Mutations in a minibinder against a Streptomyces protein

Our target is the mycothiol-dependent maleylpyruvate isomerase metal-binding domain-containing protein from Streptomyces.

Target sequence: MTAAETHDVRDPELPGKLLAAERDALLPLLRGRPEEDFAVRSCCPGWTVRHVVAHCSTVLARVVEKRYEDGVFGPAVNARDIAERDGWSTADILDELERGMTGAGPVIAAAGGALDGVGLGEWVHAGDVRDAWGEPGAYAGPHAGLALDLLARITRERGFVALHADLDDVDEPLLLGAPSGERPPARYLGGTATLVRLFAGRPLTATRYELAGAAEAELNLYG

Starting minibinder, 65 residues: SDLSLPQQVNQLQKEVEELEKALAAAGGDDPDLIKALRDKKQELIKALAALMREFEKGFFGNPNQ

Predicted complex (target, then binder):
Amino acid sequence: MTAAETHDVRDPELPGKLLAAERDALLPLLRGRPEEDFAVRSCCPGWTVRHVVAHCSTVLARVVEKRYEDGVFGPAVNARDIAERDGWSTADILDELERGMTGAGPVIAAAGGALDGVGLGEWVHAGDVRDAWGEPGAYAGPHAGLALDLLARITRERGFVALHADLDDVDEPLLLGAPSGERPPARYLGGTATLVRLFAGRPLTATRYELAGAAEAELNLYG
Amino acid sequence: SDLSLPQQVNQLQKEVEELEKALAAAGGDDPDLIKALRDKKQELIKALAALMREFEKGFFGNPNQ
């Protein structure tokens, strides 16, 4: 696959498809857990699962409502948004999340690519929930193809090092990042979840993978 | 707007809404309003992109950084 064959044409519907797919998988999982499970710590420092879910809910509510203020999406506003929901029932937070995962797609689609990262970030946070609970499919699973397509587009747009990823369960290599005439593409061999953890700055598990031609810090989308 | 990126986004959203209303009131085919709306939407998209770049490293990656 070359850069010309991957097209630079954005799919405006991709973030909404990912949100809808994750909504359909994540909400039943969340609604089926007892309240005490939401107090479990996540890999996000200082955040329980409840905090992660509330954060996901507030970001999507702001996107749906087009509600932005000084410091929006920064640490202080994120913490305040979560704290405002301390008095909510978990069920009410989950209802807000479901509305956001349902309604944000069209808003993101209309934003010319500026908000596409919201769809990826929500999917990564769904992985944080699964990781905290030891559920299967953290940063992988049946929707990973949509997330990887979005990751590939975002990393190309941001000029990340070109990377050829040979995933354990995929026949064709995944192409990420932006080609350069001066630097050969890096290579990754391993699982999907470990690749996502590398790009999302999440702690790695004790799994085997290989990365050549780039440092791990060069992959961190959020670092 | 007093130059903050979120305030610029909010102002541009209001201006897009006003142009959408004006275009609808004109029957949907006023070429000057169509152009103004397209241009304003591009300004909004650029402001949204700048807003997201400002918080990119902390956004959805590590909530405490």
């Amino acid at each position: 696959m070359t850069a010309a064959e991957t097209h630079d044409v954005r799919d405006p519907e991709l973030p909404g498809k990912l949100l809808a797919a994750e909504r359909d998988a994540l909400l039943p999982l969340l609604r089926g857990r007892p309240e005490e499970d939401f107090a479990v710590r996540s890999c996000c420092p200082g955040w329980t699962v409840r905090h992660v879910v509330a954060h996901c809910s507030t970001v999507l509510a702001r996107v749906v409502e087009k509600r932005y203020e000084d410091g929006v999406f920064g640490p202080a506003v994120n913490a305040r948004d979560i704290a405002e929901r301390d008095g909510w029932s978990t069920a009410d937070i989950l209802d807000e999340l479901e509305r956001g995962m349902t309604g944000a797609g069209p808003v993101i689609a209309a934003a010319g690519g500026a908000l596409d990262g919201v769809g990826l970030g929500e999917w990564v946070h769904a992985g944080d929930v699964r990781d905290a609970w030891g559920e299967p499919g953290a940063y992988a699973g049946p929707h990973a193809g949509l997330a990887l397509d979005l990751l590939a587009r975002i990393t190309r747009e941001r000029g990340f090092v070109a990377l050829h990823a040979d995933l354990d369960d995929v026949d064709e290599p995944l192409l990420l990042g932006a080609p350069s005439g001066e630097r050969p593409p890096a290579r990754y061999l391993g699982g999907t979840a470990t690749l996502v953890r590398l790009f999302a700055g999440r702690p790695l598990t004790a799994t085997r993978y290989e990365l050549a031609g780039a440092a791990e810090a060069e992959l961190n989308l959020y670092g | 707007s007093d130059l903050s990126l979120p305030q610029q986004v909010n102002q541009l959203q209001k201006e897009v809404e006003e142009l959408e209303k004006a275009l609808a009131a004109a029957g949907g085919d006023d070429p000057d309003l169509i152009k103004a709306l397209r241009d304003k939407k591009q300004e909004l998209i650029k402001a949204l992109a700048a807003l997201m770049r400002e918080f990119e490293k902390g956004f959805f990656g590590n909530p405490n950084q």

All structures and effects on binding here are computed, and none has been checked by experiment.

Round 1. We begin with Leu48→Val in the binder's second helix, which is predicted to weaken binding. Leucine rests against the target's Tyr68, whereas valine touches Ala114 and Leu115 instead, probably because it is too short to reach the ring. The starting design remains our baseline.

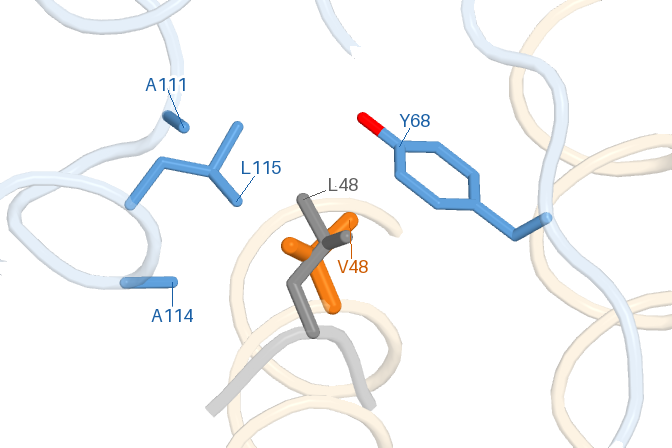
Leu48→Val, with the old side chain in gray, the new in orange, and target residues Tyr68, Ala111, Ala114 and Leu115 in blue. Each close-up shows one of several predicted models, with close polar atoms joined by dashes; the text counts only contacts that most of the models share.

Round 2. Lys57→Ser/Gln65→Asn is computed to be favorable, and both mutations enter the baseline. Ser57, in the third helix, keeps lysine's contact with the target's Tyr222, while the terminal Asn65 settles against the target's Pro75, which glutamine only grazes. The binder also shifts: its Phe59 gains the target's Ile154 and Arg158, and its Glu56 loses a salt bridge to that arginine. This round alone cannot divide the credit.

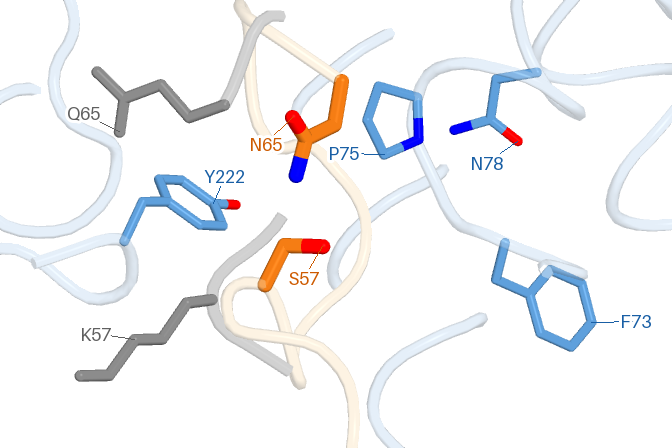
Lys57→Ser/Gln65→Asn near target Phe73, Pro75, Asn78 and Tyr222, with the old binder overlaid on the new pose.

Round 3. The reversal Ser57→Lys is inferior by the score, so serine stays. Either residue touches the target's Tyr222, but with lysine the binder's Phe55 loses target Val72, and its Phe59 loses target Ile154 and Arg158, even as the salt bridge returns. In this setting, serine seems to help through the packing of its neighbors.

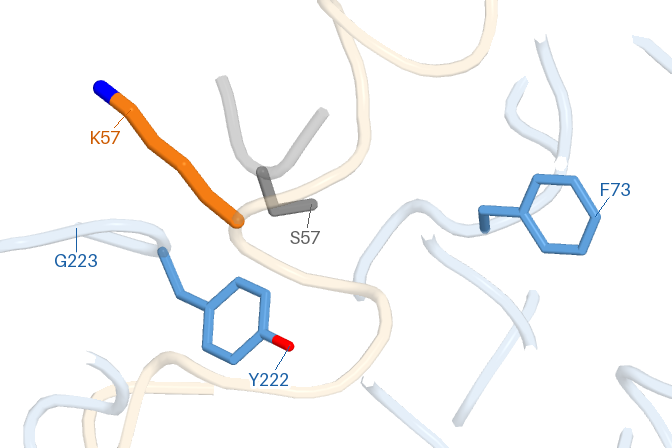
Ser57→Lys beside target Phe73, Tyr222 and Gly223.

Round 4. Asn64→Thr, in the binder's tail, is predicted to diminish binding and is dropped. Both side chains only brush the target's Pro45, so local contacts explain little. The binder's Phe55 and Phe59 lose the same partners as in round 3, which suggests an indirect cost.

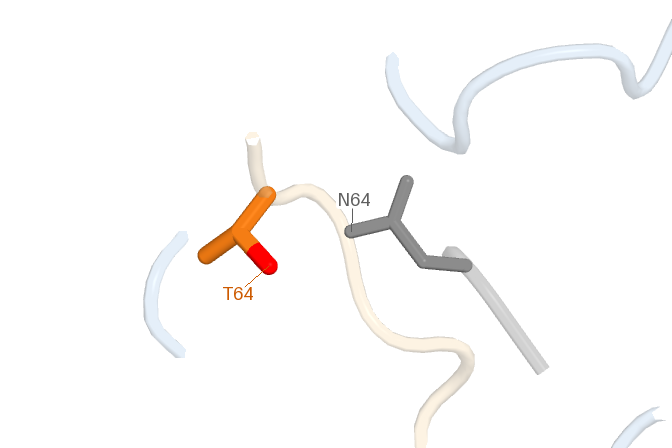
Asn64→Thr, with the old binder overlaid on the new pose and no target residue near enough to draw.

Round 5. Val9→Met/Leu48→Met is computed to be unfavorable, and the baseline holds. Position 9, in the first helix, stays on the target's Tyr68, while position 48 leaves that ring for Ala111, Ala114 and Leu115. The departure from Tyr68 echoes round 1, although either methionine could be responsible here.

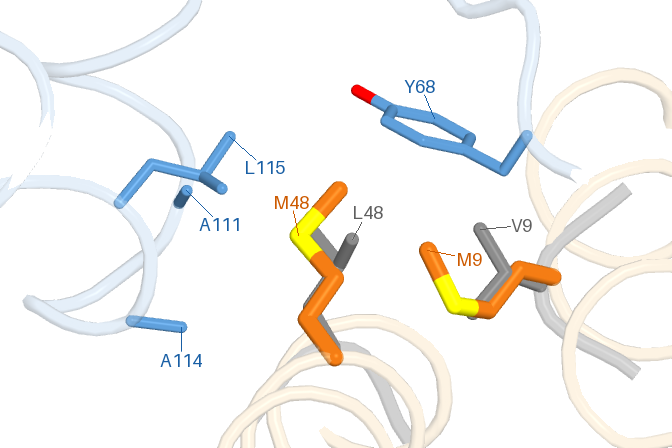
Val9→Met/Leu48→Met among target Tyr68, Ala111, Ala114 and Leu115.

Round 6. Ala47→Val/Phe59→Met is predicted to strengthen binding, and we carry both forward. Position 47, in the second helix, has no lasting target contact before or after. In the third helix, Phe59 lies against the target's Ile154, Arg158 and Leu221; Met59 instead meets the target's His55, Val59 and Phe73, and its backbone hydrogen bonds to His55 and His125. The flexible methionine may let the binder reseat itself, but its effect is not separated from valine's.

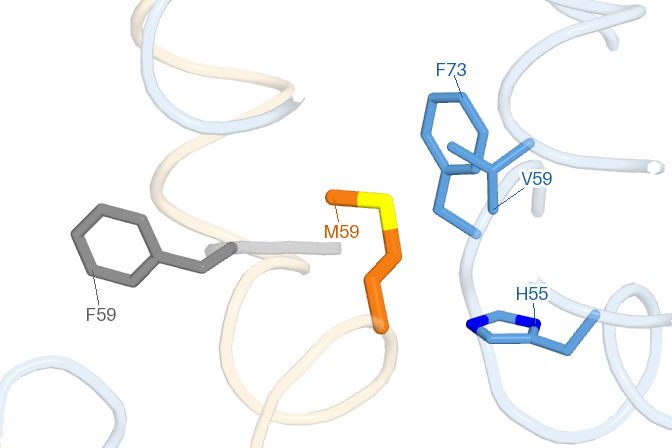
Phe59→Met near target His55, Val59 and Phe73, with the old binder overlaid on the new pose.

Round 7. Asn65→Gln leaves predicted binding about the same. In this baseline neither amide holds a steady contact with the target, so an extra methylene at the chain's end plausibly matters little. We keep asparagine.

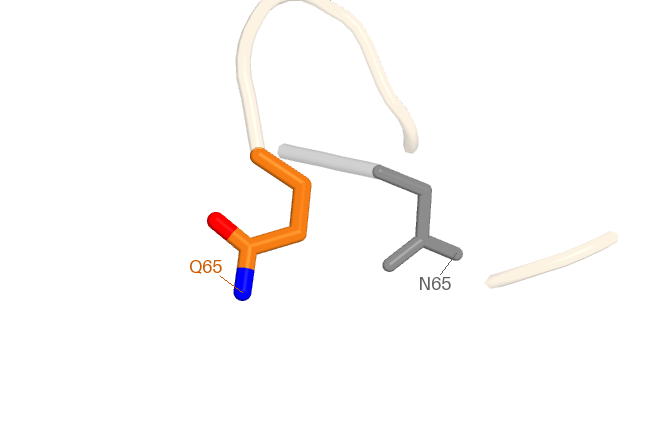
Asn65→Gln, with the old binder overlaid on the new pose and no target residue within drawing range.

Round 8. Ser57→Lys, now on the current baseline, is computed to be roughly neutral, and serine remains. Both residues again touch the target's Tyr222. Serine's advantage in round 3 therefore appears to depend on the surrounding sequence and pose.

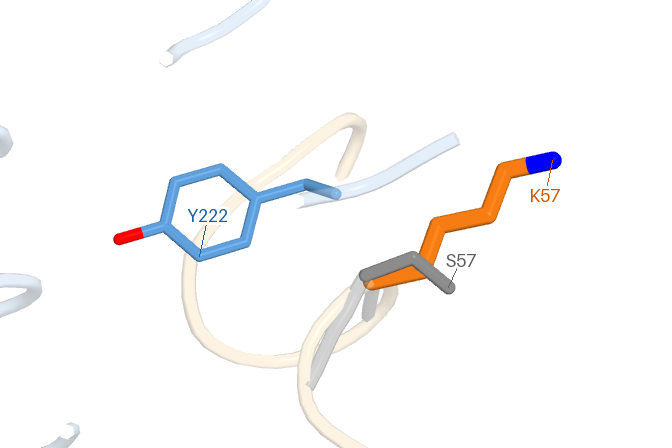
Ser57→Lys next to target Tyr222.

Round 9. Leu48→Asp is predicted to weaken binding severely and is discarded. Leucine sits among the target's Tyr68, Ala114 and Leu115, whereas with aspartate the binder cannot be placed reliably at all. The likely reason is the cost of stripping water from a charged carboxylate to bury it in a hydrophobic patch.

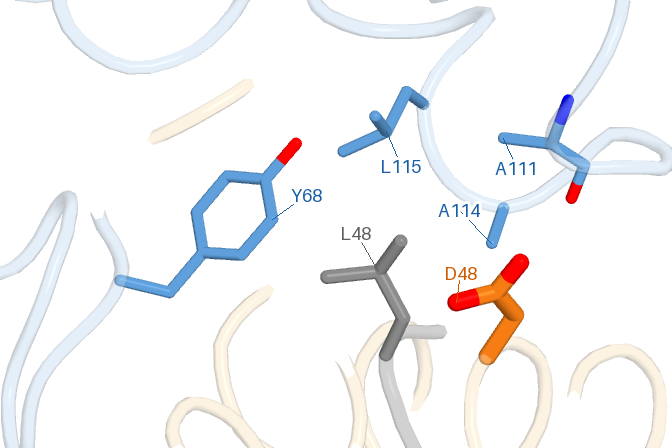
Leu48→Asp with target Tyr68, Ala111, Ala114 and Leu115.

Round 10. Arg53→Met, in the second helix, is about level by the score and is not adopted. Methionine preserves the contact with the target's Arg158 while removing a positive charge beside it. We might expect that to help, but the repulsion is apparently small or offset by something else.

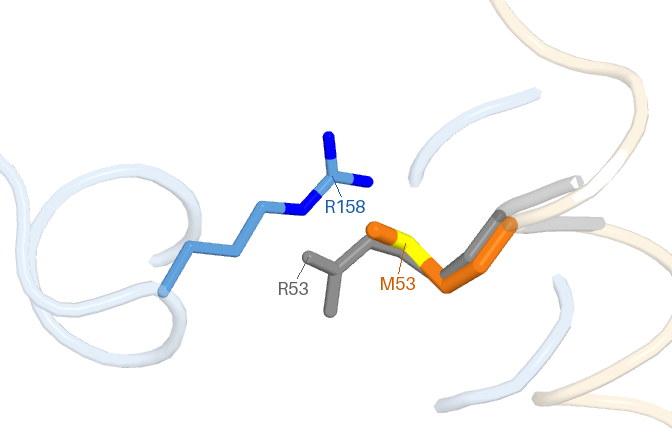
Arg53→Met beside target Arg158.

Round 11. Glu54→Gln is predicted to boost binding and joins the baseline. At this end of the second helix, glutamate has no stable target contact, and glutamine only skims the target's Asp70 and Gly71. Removing a negative charge near Asp70 may ease repulsion. The pose also moves: the binder's Gln13, Met52 and Phe55 gain contacts with target Lys66, Tyr68 and Gly71, respectively, while its Ser4 and Gln7 lose hydrogen bonds to Asp70.

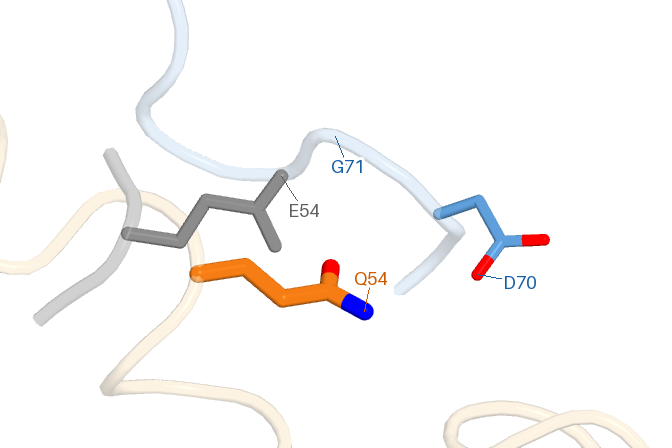
Glu54→Gln near target Asp70 and Gly71.

Round 12. Gln13→Ala, in the first helix, is computed to be unfavorable, so glutamine stays. It lies against the target's Lys66 and hydrogen bonds to that residue's backbone. Alanine has neither the reach nor the amide, which probably accounts for the loss.

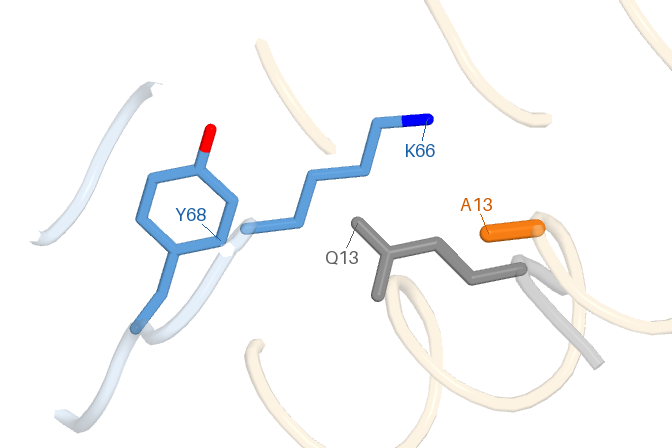
Gln13→Ala with target Lys66 and Tyr68.

Round 13. Phe60→His, in the third helix, is inferior by the score and is set aside. Phenylalanine contacts the target's Gly117, Ile154 and Leu221, with a backbone hydrogen bond to Tyr222. In a shifted pose, histidine lies against Tyr222 and Gly223 and hydrogen bonds to the latter's backbone. That polar contact seems a poor exchange for hydrophobic packing.

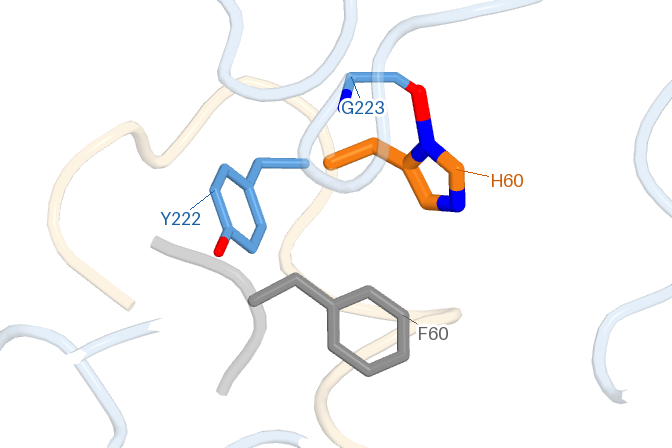
Phe60→His near target Tyr222 and Gly223, with the old binder overlaid on the new pose.

Round 14. With Pro6→Ala/Met59→Ile, predicted binding is essentially unchanged, and the baseline stands. Ala6, in the first helix, retains proline's contacts with the target's Glu69 and Asp70 and adds a backbone hydrogen bond to Asp70. Ile59 keeps the target's Phe73 and Val118 but trades Leu115 for Gly117. The mutations could each be neutral, or they could cancel.

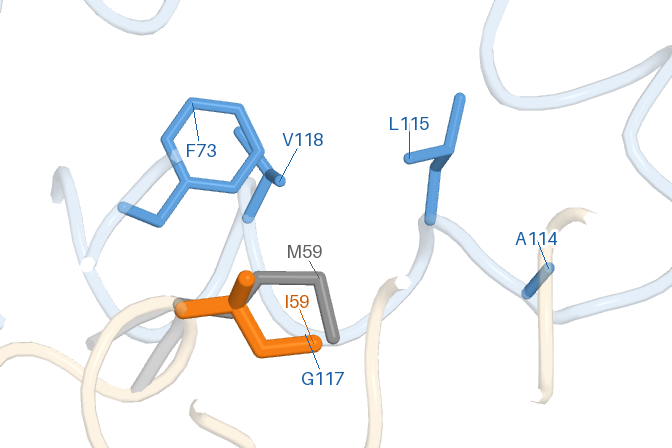
Met59→Ile among target Phe73, Ala114, Leu115, Gly117 and Val118.

Round 15. Pro6→Ala alone is superior by the score and becomes the baseline. Unlike proline, alanine has a backbone NH to donate, which likely explains the new hydrogen bond to the target's Asp70. The binder's Ser4 also regains its bond to Asp70, though its Gln13 loses packing against target Lys66. By comparison, isoleucine at 59 appears to cancel this benefit in round 14.

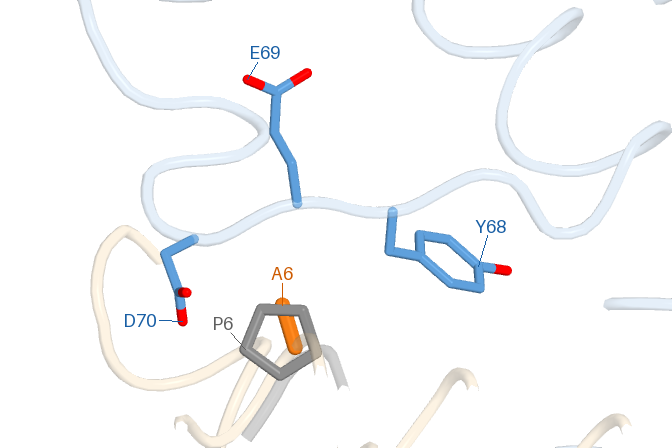
Pro6→Ala beside target Tyr68, Glu69 and Asp70.

The best design in the series carries Pro6→Ala/Ala47→Val/Glu54→Gln/Lys57→Ser/Phe59→Met/Gln65→Asn. It is far superior to the start by the score, and its interface is modeled with confidence.

Final sequence: SDLSLAQQVNQLQKEVEELEKALAAAGGDDPDLIKALRDKKQELIKVLAALMRQFESGMFGNPNN

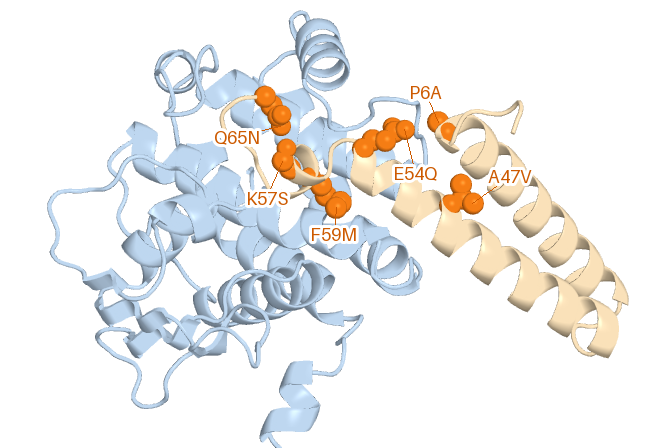
The final complex, with the target in pale blue, the binder in pale orange, and side chains that differ from the start as orange spheres.

So what does this target want? The predictions favor a hydrophobic center, with the binder's Leu48 spanning the target's Tyr68, Ala114 and Leu115, and its Phe60 against Gly117, Ile154 and Leu221. At binder position 59, flexible methionine appears preferable to branched isoleucine. The binder's Val9, Leu51, Met52 and Phe55 add nonpolar contacts along the target's Tyr68 to Pro75 stretch, although none is tested alone.

Around that center, the predictions favor hydrogen bonding and uncharged residues: Gln13 reaching the backbone of target Lys66, a free backbone NH at position 6 for target Asp70, and neutral glutamine at 54. Binder positions 53, 57 and 65 look more tolerant, with serine at 57 helping in only one setting. They argue against proline at 6, alanine at 13, a negative charge at 54, histidine at 60, threonine at 64 and valine at 48, and most strongly against aspartate at 48.